# Notebook: a 65-residue minibinder on a bacterial metallophosphoesterase

The chain shown for this target ends in an aspartate, an exposed negative charge on the last residue of a strand-and-loop edge. The target is a putative metallophosphoesterase of the calcineurin superfamily, from Bacteria, a family of enzymes that typically use metal ions to cleave phosphate esters.

Target sequence: MKIIVFSNTTGGIKELVEQNELLAVKPDLILLLGDIHKRALYSIEHFFKDIPIYGVLGENDSKDAFHDTNIKSLHRNVVNVKGYIIAGFSGVPIYTDNNKVANQFTEQELSTFLDKIGPVDIFVAHANPRWAKPEDELDLYRGFEEYSNYLLRDRPKLFLHGHTGSPLVYNIHDDTTVITVNEYQVLTID

Starting binder: SNEPLPPSIRLEPQRPPTPAEIARVLRAYAKRIRILRERGAPGDEALAESVARHMMAYIRENVLR

Modelled complex:
């Protein structure tokens, strides 16, 4: 299965698609990791007609960002796409008692979902896993500890996240590949 | 890391960001810092400082190499 992943898209979608020849990829699936402007969502739908599009939201997105689109939310959801079990969870840890930032969740809200679903083929996240104790609870990029617990315990084949900006690829226990996506990534999973 | 990917997972190589892409990312970081500092709610300065640290890491990795 060939996938284009979009996350934190800062430029115009037309430019991104043309400069990187993304139409020639002919993907089976598009995954969205959040912090993608509404206009960019419409452009992705335009360029990739008849391709299934699933996604999660970031802290900069309205809760209804997928309303009036054909994009399906993976937030607290599990789907089967072409025989692949795919799950997702939107947003970021609660950074402060500031209620003006959308898509913030507790570690318990996340762990309740993760414990229910167990292992999947692809997990689609906005926020990063946390591997070390944060020095500051007000670190916007501290990530979820429960993602790290889930990765070590349940070992999904693929874990995709955005939020932190710098692309990164690593393996856990030879079972799980973690990929940080910024702007786009083209991948194949068999 | 240089660990091989599982044979079931293949990535297309990412190209280095263009100067225009770098500029857009830096403007996005700066805008978020400005919004947090202008709002000035409790905790917003610490959040702005965390964004500034990530912006500096991005500069180090993509501009200064």
């Amino acid at each position: 299965m060939k996938i284009i992943v979009f996350s934190n898209t800062t430029g115009g979608i037309k430019e991104l698609v043309e400069q990187n020849e993304l139409l020639a990829v002919k993907p089976d699936l598009i995954l969205l990791l959040g912090d993608i402007h509404k206009r960019a969502l419409y452009s992705i739908e335009h360029f990739f007609k008849d391709i299934p599009i699933y996604g999660v939201l970031g802290e900069n997105d309205s809760k209804d960002a997928f309303h009036d689109t054909n994009i399906k939310s993976l937030h607290r959801n599990v789907v089967n796409v072409k025989g692949y079990i795919i799950a997702g969870f939107s947003g970021v840890p609660i950074y402060t008692d500031n209620n003006k930032v959308a898509n913030q969740f507790t570690e318990q809200e996340l762990s309740t979902f993760l414990d229910k679903i167990g292992p999947v083929d692809i997990f689609v996240a906005h926020a990063n896993p946390r591997w070390a104790k944060p020095e500051d609870e007000l670190d916007l990029y501290r990530g979820f500890e429960e993602y790290s617990n889930y990765l070590l315990r349940d070992r999904p084949k693929l874990f995709l996240h955005g939020h932190t900006g710098s692309p990164l690829v690593y393996n856990i226990h030879d079972d799980t590949t973690v990929i940080t996506v910024n702007e786009y990534q083209v991948l194949t999973i068999d | 890391s240089n660990e091989p990917l599982p044979p079931s997972i293949r990535l297309e190589p990412q190209r280095p960001p263009t100067p225009a892409e770098i500029a857009r990312v830096l403007r996005a970081y700066a805008k978020r810092i400005r919004i947090l500092r202008e709002r000035g709610a409790p905790g917003d300065e610490a959040l702005a400082e965390s964004v500034a640290r990530h912006m500096m890491a991005y500069i180090r990795e993509n501009v200064l190499r």

That aspartate is D190 of the target. In the starting design it forms a salt bridge with binder R10, while the binder's S8 pairs with it backbone to backbone. Around these two, the binder's N-terminal segment runs along target strand residues V186 to T188, and its two helices cover neighboring ground. Structures and binding changes alike are computed, the latter by a model that judges predicted interfaces; nothing here is measured. The starting design is the first reference, and each candidate is compared with the reference of its moment.

## Helix 2 and the segment beside D190

The first candidate carries A46V, on binder helix 2. Its predicted affinity is essentially unchanged, so the reference stays. A46 rests against target L138; V46 instead brushes D136. Valine adds a little nonpolar bulk, but a light touch on an acidic residue probably offers it no better home than the leucine did.

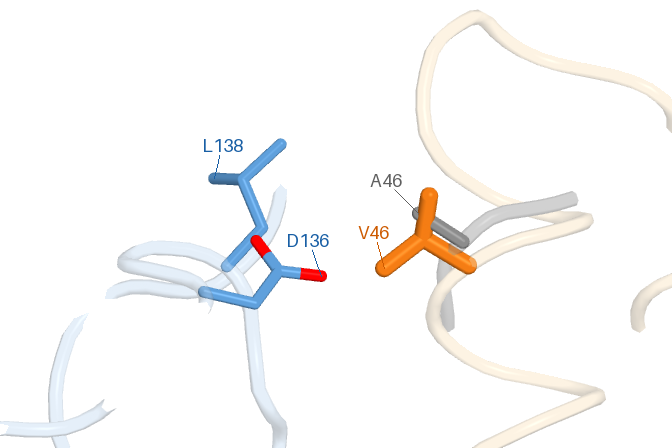
A46V on binder helix 2, old side chain gray and new one orange, with target residues D136 and L138 in blue. Only one of the repeated predictions is pictured each time, with dashes for its possible hydrogen bonds; the text goes by what most predictions agree on, which may be fewer bonds.

Next is S8V, in the loop leading into the binder's strand. The substitution is predicted to be damaging, and the reference is kept. S8 pairs with target D190 through backbone atoms on both sides. With valine, the model settles on no placement it trusts, so the fate of that pairing cannot be read. One plausible reason is that a nonpolar side chain is poorly suited to a spot beside a charged aspartate.

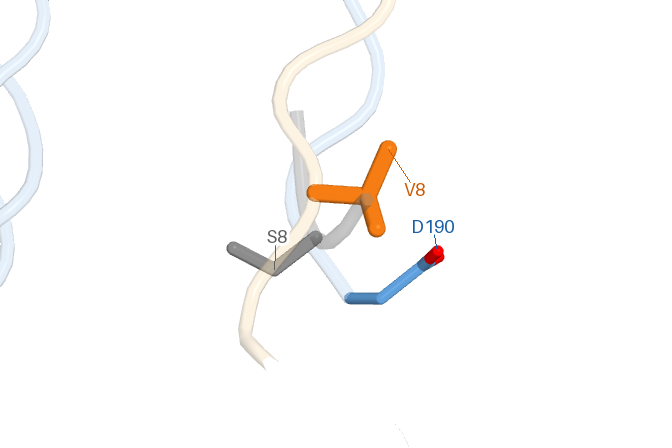
S8V in the binder's N-terminal loop, with target residue D190.

S8H tests the same position with a polar ring. It is predicted to be tolerated, with no real change, and the reference stays. H8 keeps the backbone pairing with D190. Elsewhere, binder N2 gains a hydrogen bond to the backbone of target V169, while binder Q14 loses one to the backbone of Y184. Serine and histidine are both polar, which fits the idea that polarity suits this position better than valine's greasy surface.

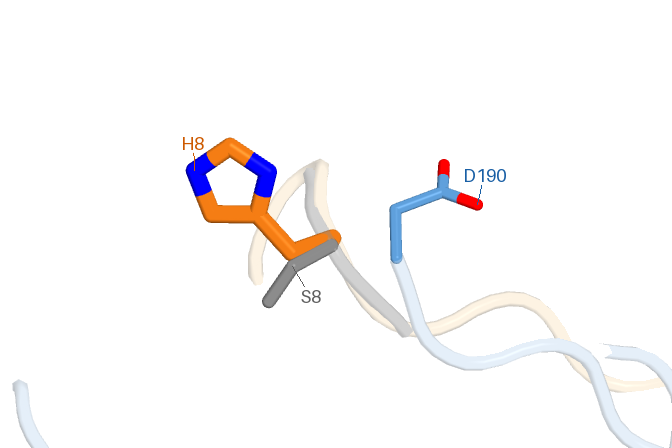
S8H in the binder's N-terminal loop, with target residue D190.

## Helix 1 and the strand's nonpolar side

Y29T shortens a side chain on binder helix 1. This candidate is expected to be a weaker binder, and the reference does not move. Y29 lightly touches target Y141, T164 and G165; the threonine version has no reliable predicted placement. Threonine is much smaller and has no aromatic ring, so it likely gives up surface that tyrosine offers here.

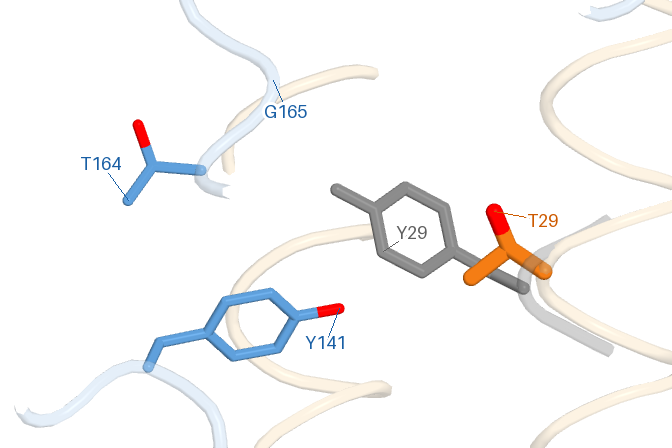
Y29T on binder helix 1, with target residues Y141, T164 and G165.

I9F enlarges a residue in the binder's strand, next to R10. Predicted affinity falls, and the reference is retained. I9 makes light contact with target K157, L158, T177, T188 and I189. The phenylalanine candidate gives no trustworthy pose. Since both residues are nonpolar, size is the likelier problem: the ring may be too large for the space isoleucine fills.

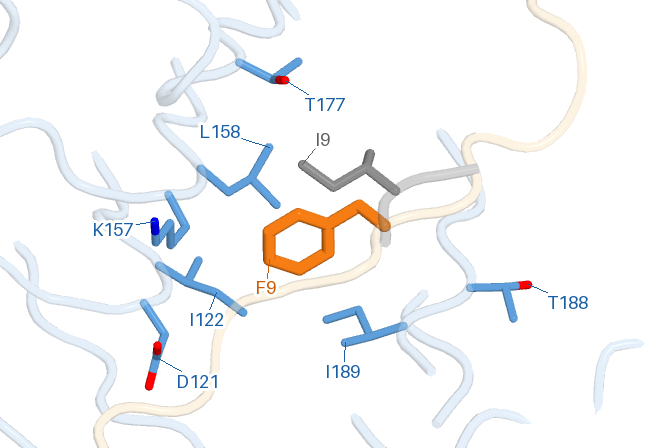
I9F in the binder's strand, with nearby target residues including K157, L158, T177, T188 and I189.

I35N puts a polar residue on helix 1 at a position with no steady contact to the target, before or after. The substitution is predicted to be advantageous, and I35N is carried forward in a new reference. The only contact change is on helix 2, where binder V51 now lies against target L140. That is thin evidence, and the contacts do not really explain the gain.

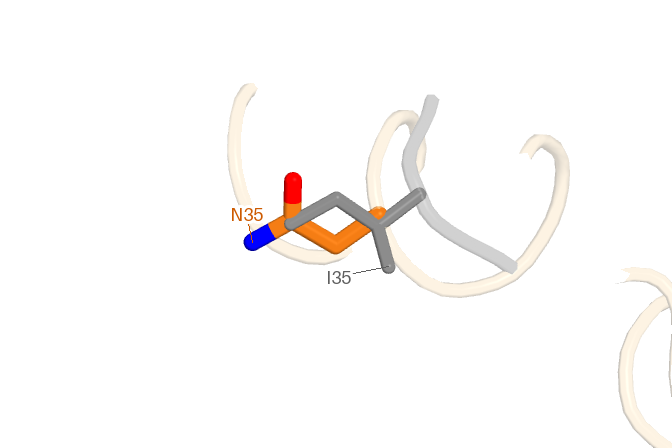
I35N on binder helix 1, where no target residue is close enough to be drawn.

The next candidate pairs L11V in the strand with L47F on helix 2. Together they are predicted to destabilize the complex, and the reference stands. L11 nestles among target V169, I179, Q185 and L187; L47 sits against Y95, L138 and L140. Neither replacement has a dependable modelled position. One change trims a nonpolar side chain and the other swaps it for a ring, so either could disturb the packing, and the pair cannot say which matters more.

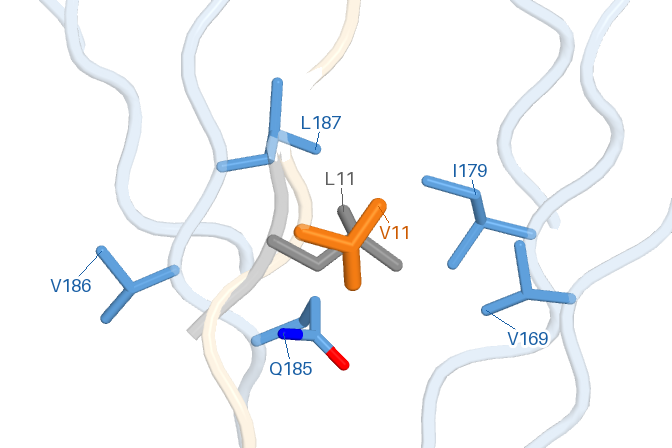
L11V in the binder's strand, with target residues V169, I179, Q185, V186 and L187.

I9E returns to the strand position where phenylalanine was tried, now with a negative charge. Predicted affinity drops sharply, and the reference is unchanged. The isoleucine's light contacts with K157, L158, T177, T188 and I189 have no reliable counterpart in the glutamate version. K157 might seem a natural partner for an acid, but burying a charge near L158 and I189 is probably costly.

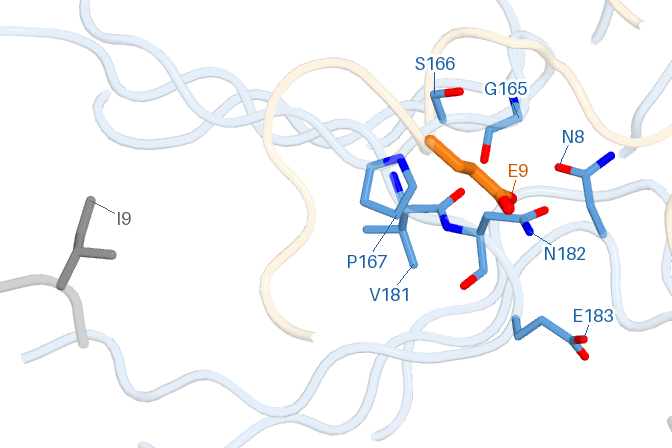
I9E, the variant laid onto the earlier design's pose, with target residues N8, G165, S166, P167, V181, N182 and E183.

## Helix 1 across the target's loops

R39N replaces a long charged side chain with a short neutral one near the end of helix 1. The candidate is expected to be a much stronger binder and becomes the reference. R39 only grazes target N99, and N39 grazes N98 and N99. Other binder residues shift slightly: Q14 now rests on Y184, R24 on G11, and R32 on N60 instead of L140. These changes look too modest to account for so large a predicted gain.

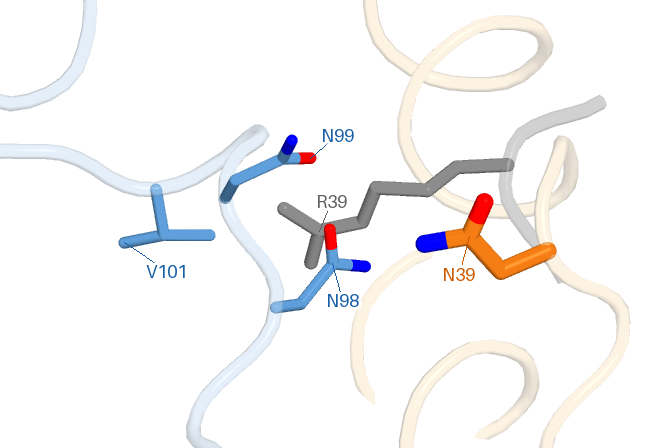
R39N on binder helix 1, with target residues N98, N99 and V101.

R32L removes another positive charge from helix 1. It is predicted to stabilize the complex, and it too is carried forward. R32 holds a salt bridge with target E59 and hydrogen bonds to N60 and the backbone of K100. In the new model the binder shifts on the target, and L32 lies against W131 and Y170 instead. Binder V25 now meets P167, while A28 and Y29 meet L168; R24 loses its contacts with T10, G11 and E15. A nonpolar leucine plausibly suits the broad aromatic faces of W131 and Y170, though the whole pose moves with it.

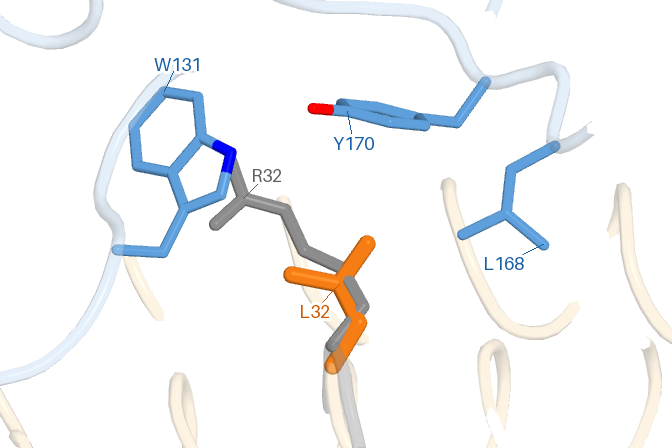
R32L, the old binder laid onto the new pose, with target residues W131, L168 and Y170.

Two tryptophans come together in E12W/A28W, one in the loop after the strand and one on helix 1. The pair leaves predicted affinity about level, so the reference stays. E12 has a salt bridge with target K2 and backbone hydrogen bonds to Q185 and V186. W12 keeps the V186 pairing, gives up the salt bridge, spreads over the target's K2, V25, V186 and L187, and hydrogen-bonds to T188. W28 extends the contact with L168 to T164 and S166, adding a hydrogen bond to S166. The wider aromatic surface may simply be offset by the lost charge pair, and the two effects cannot be separated.

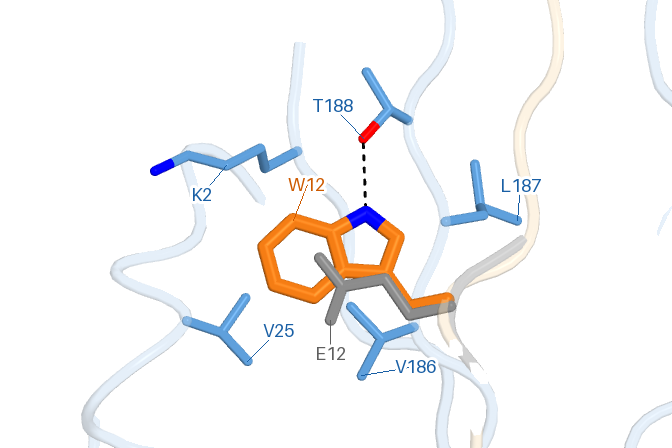
E12W in the loop after the binder's strand, with target residues K2, V25, V186, L187 and T188.

## The N-terminal segment and the W131 face

L5I is a subtle change of shape near the binder's N-terminus. Even so, it is predicted to be severely damaging, and the reference remains. L5 covers target V169 and T177; I5 reaches only V169. Binder H54 on helix 2 also loses its hydrogen bonds to N171 and to the backbone of V169 and N171. Both side chains are equally greasy, so the difference probably lies in shape, with isoleucine's branching fitting less well.

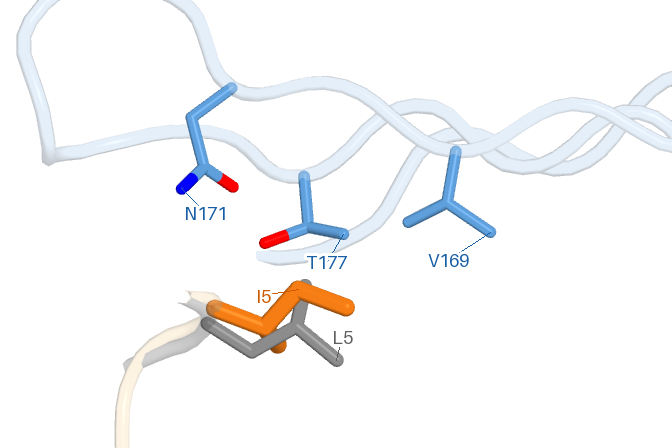
L5I in the binder's N-terminal loop, with target residues V169, N171 and T177.

R10K/L36E alters the strand and helix 1 at once. Predicted affinity falls steeply, leaving the reference in place. K10 keeps its backbone pairing with target T188 but loses both the packing there and the salt bridge to D190. L36 sits against W131, which E36 hardly meets. Contacts from L47 to I172 and from H54 to the backbone of N171 disappear as well. Lysine is still positive, yet it does not reproduce arginine's modelled bridge, and glutamate puts a charge where a nonpolar side chain had met an aromatic one. Either change could be responsible.

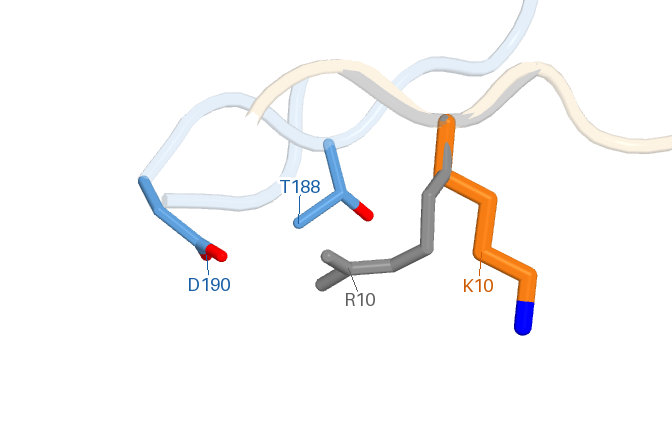
R10K in the binder's strand, with target residues T188 and D190.

N39R/A46E puts arginine back at position 39, now in the shifted pose, and adds an acid on helix 2. The candidate is expected to be a stronger binder and becomes the reference. N39 merely grazes W131, whereas R39 lies along W131, A132 and K133. A46 has no steady target contact, and E46 only brushes H173. The longer arginine likely covers more of this loop, but the glutamate's share is unknown.

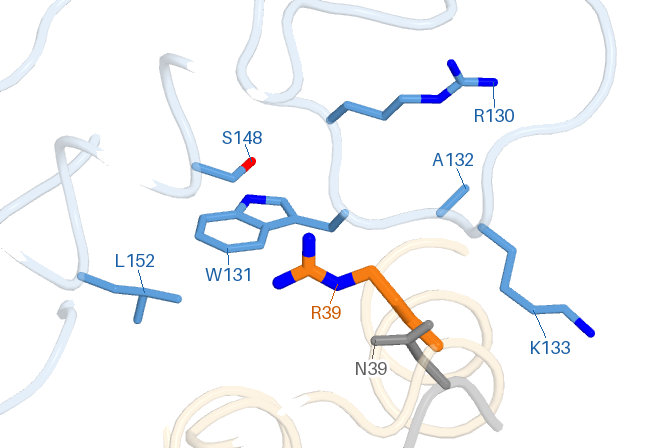
N39R on binder helix 1, with target residues R130, W131, A132, K133, S148 and L152.

E49Q neutralizes a charge on helix 2. Predicted affinity holds steady, and the reference stays. Neither E49 nor Q49 has a steady contact with the target, so a small effect is unsurprising.

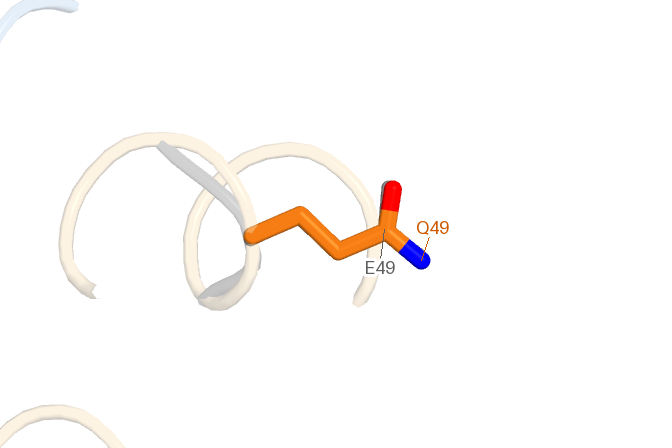
E49Q on binder helix 2, where no target residue is close enough to be drawn.

## The complete interface

The overall best is the N39R/A46E candidate, which also carries I35N and R32L. Position 39 has returned to its starting arginine, so the design differs from the start at positions 32, 35 and 46. It is predicted to bind far more strongly than the starting design.

Final binder: SNEPLPPSIRLEPQRPPTPAEIARVLRAYAKLIRNLRERGAPGDEELAESVARHMMAYIRENVLR

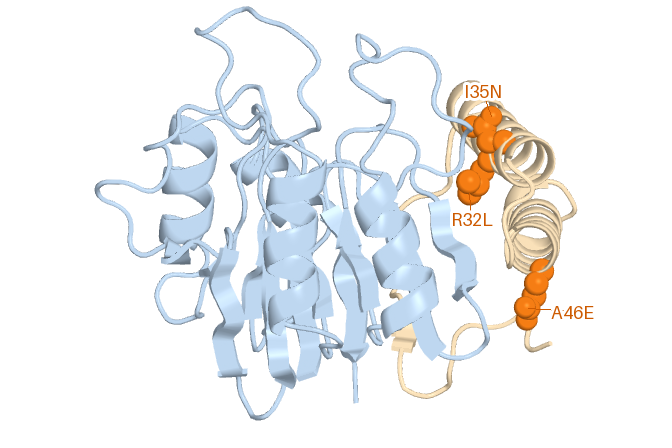
The whole final complex, target pale blue and binder pale orange, with the side chains that differ from the start as orange spheres.

## What this target wants from a binder

The predictions favor a strand-like N-terminal segment that pairs with V186, T188 and D190. Position 8 there tolerates serine or histidine but not valine. Position 9 favors isoleucine over a larger ring or an acid, and position 5 favors leucine even over isoleucine. Arginine at position 10 appears valuable for its salt bridge to D190, though lysine was tried only alongside L36E. Glutamate at position 12 can pair with K2; tryptophan there was no better overall, in company with A28W.

On the helices, the predictions favor nonpolar side chains facing W131 and Y170. Leucine at 32 is the clearest case, while keeping leucine at 36, 11 and 47 is sensible but was tested only in pairs. Tyrosine at 29 is preferred to threonine. Position 39 depends on the pose: asparagine helped before the binder shifted, and arginine along W131 to K133 looked better afterwards, with A46E present. Asparagine at 35 is favored without a clear contact reason, and position 49 seems indifferent.

What to avoid, on this evidence, is charge in the nonpolar strand contacts, and the assumption that similar side chains are interchangeable.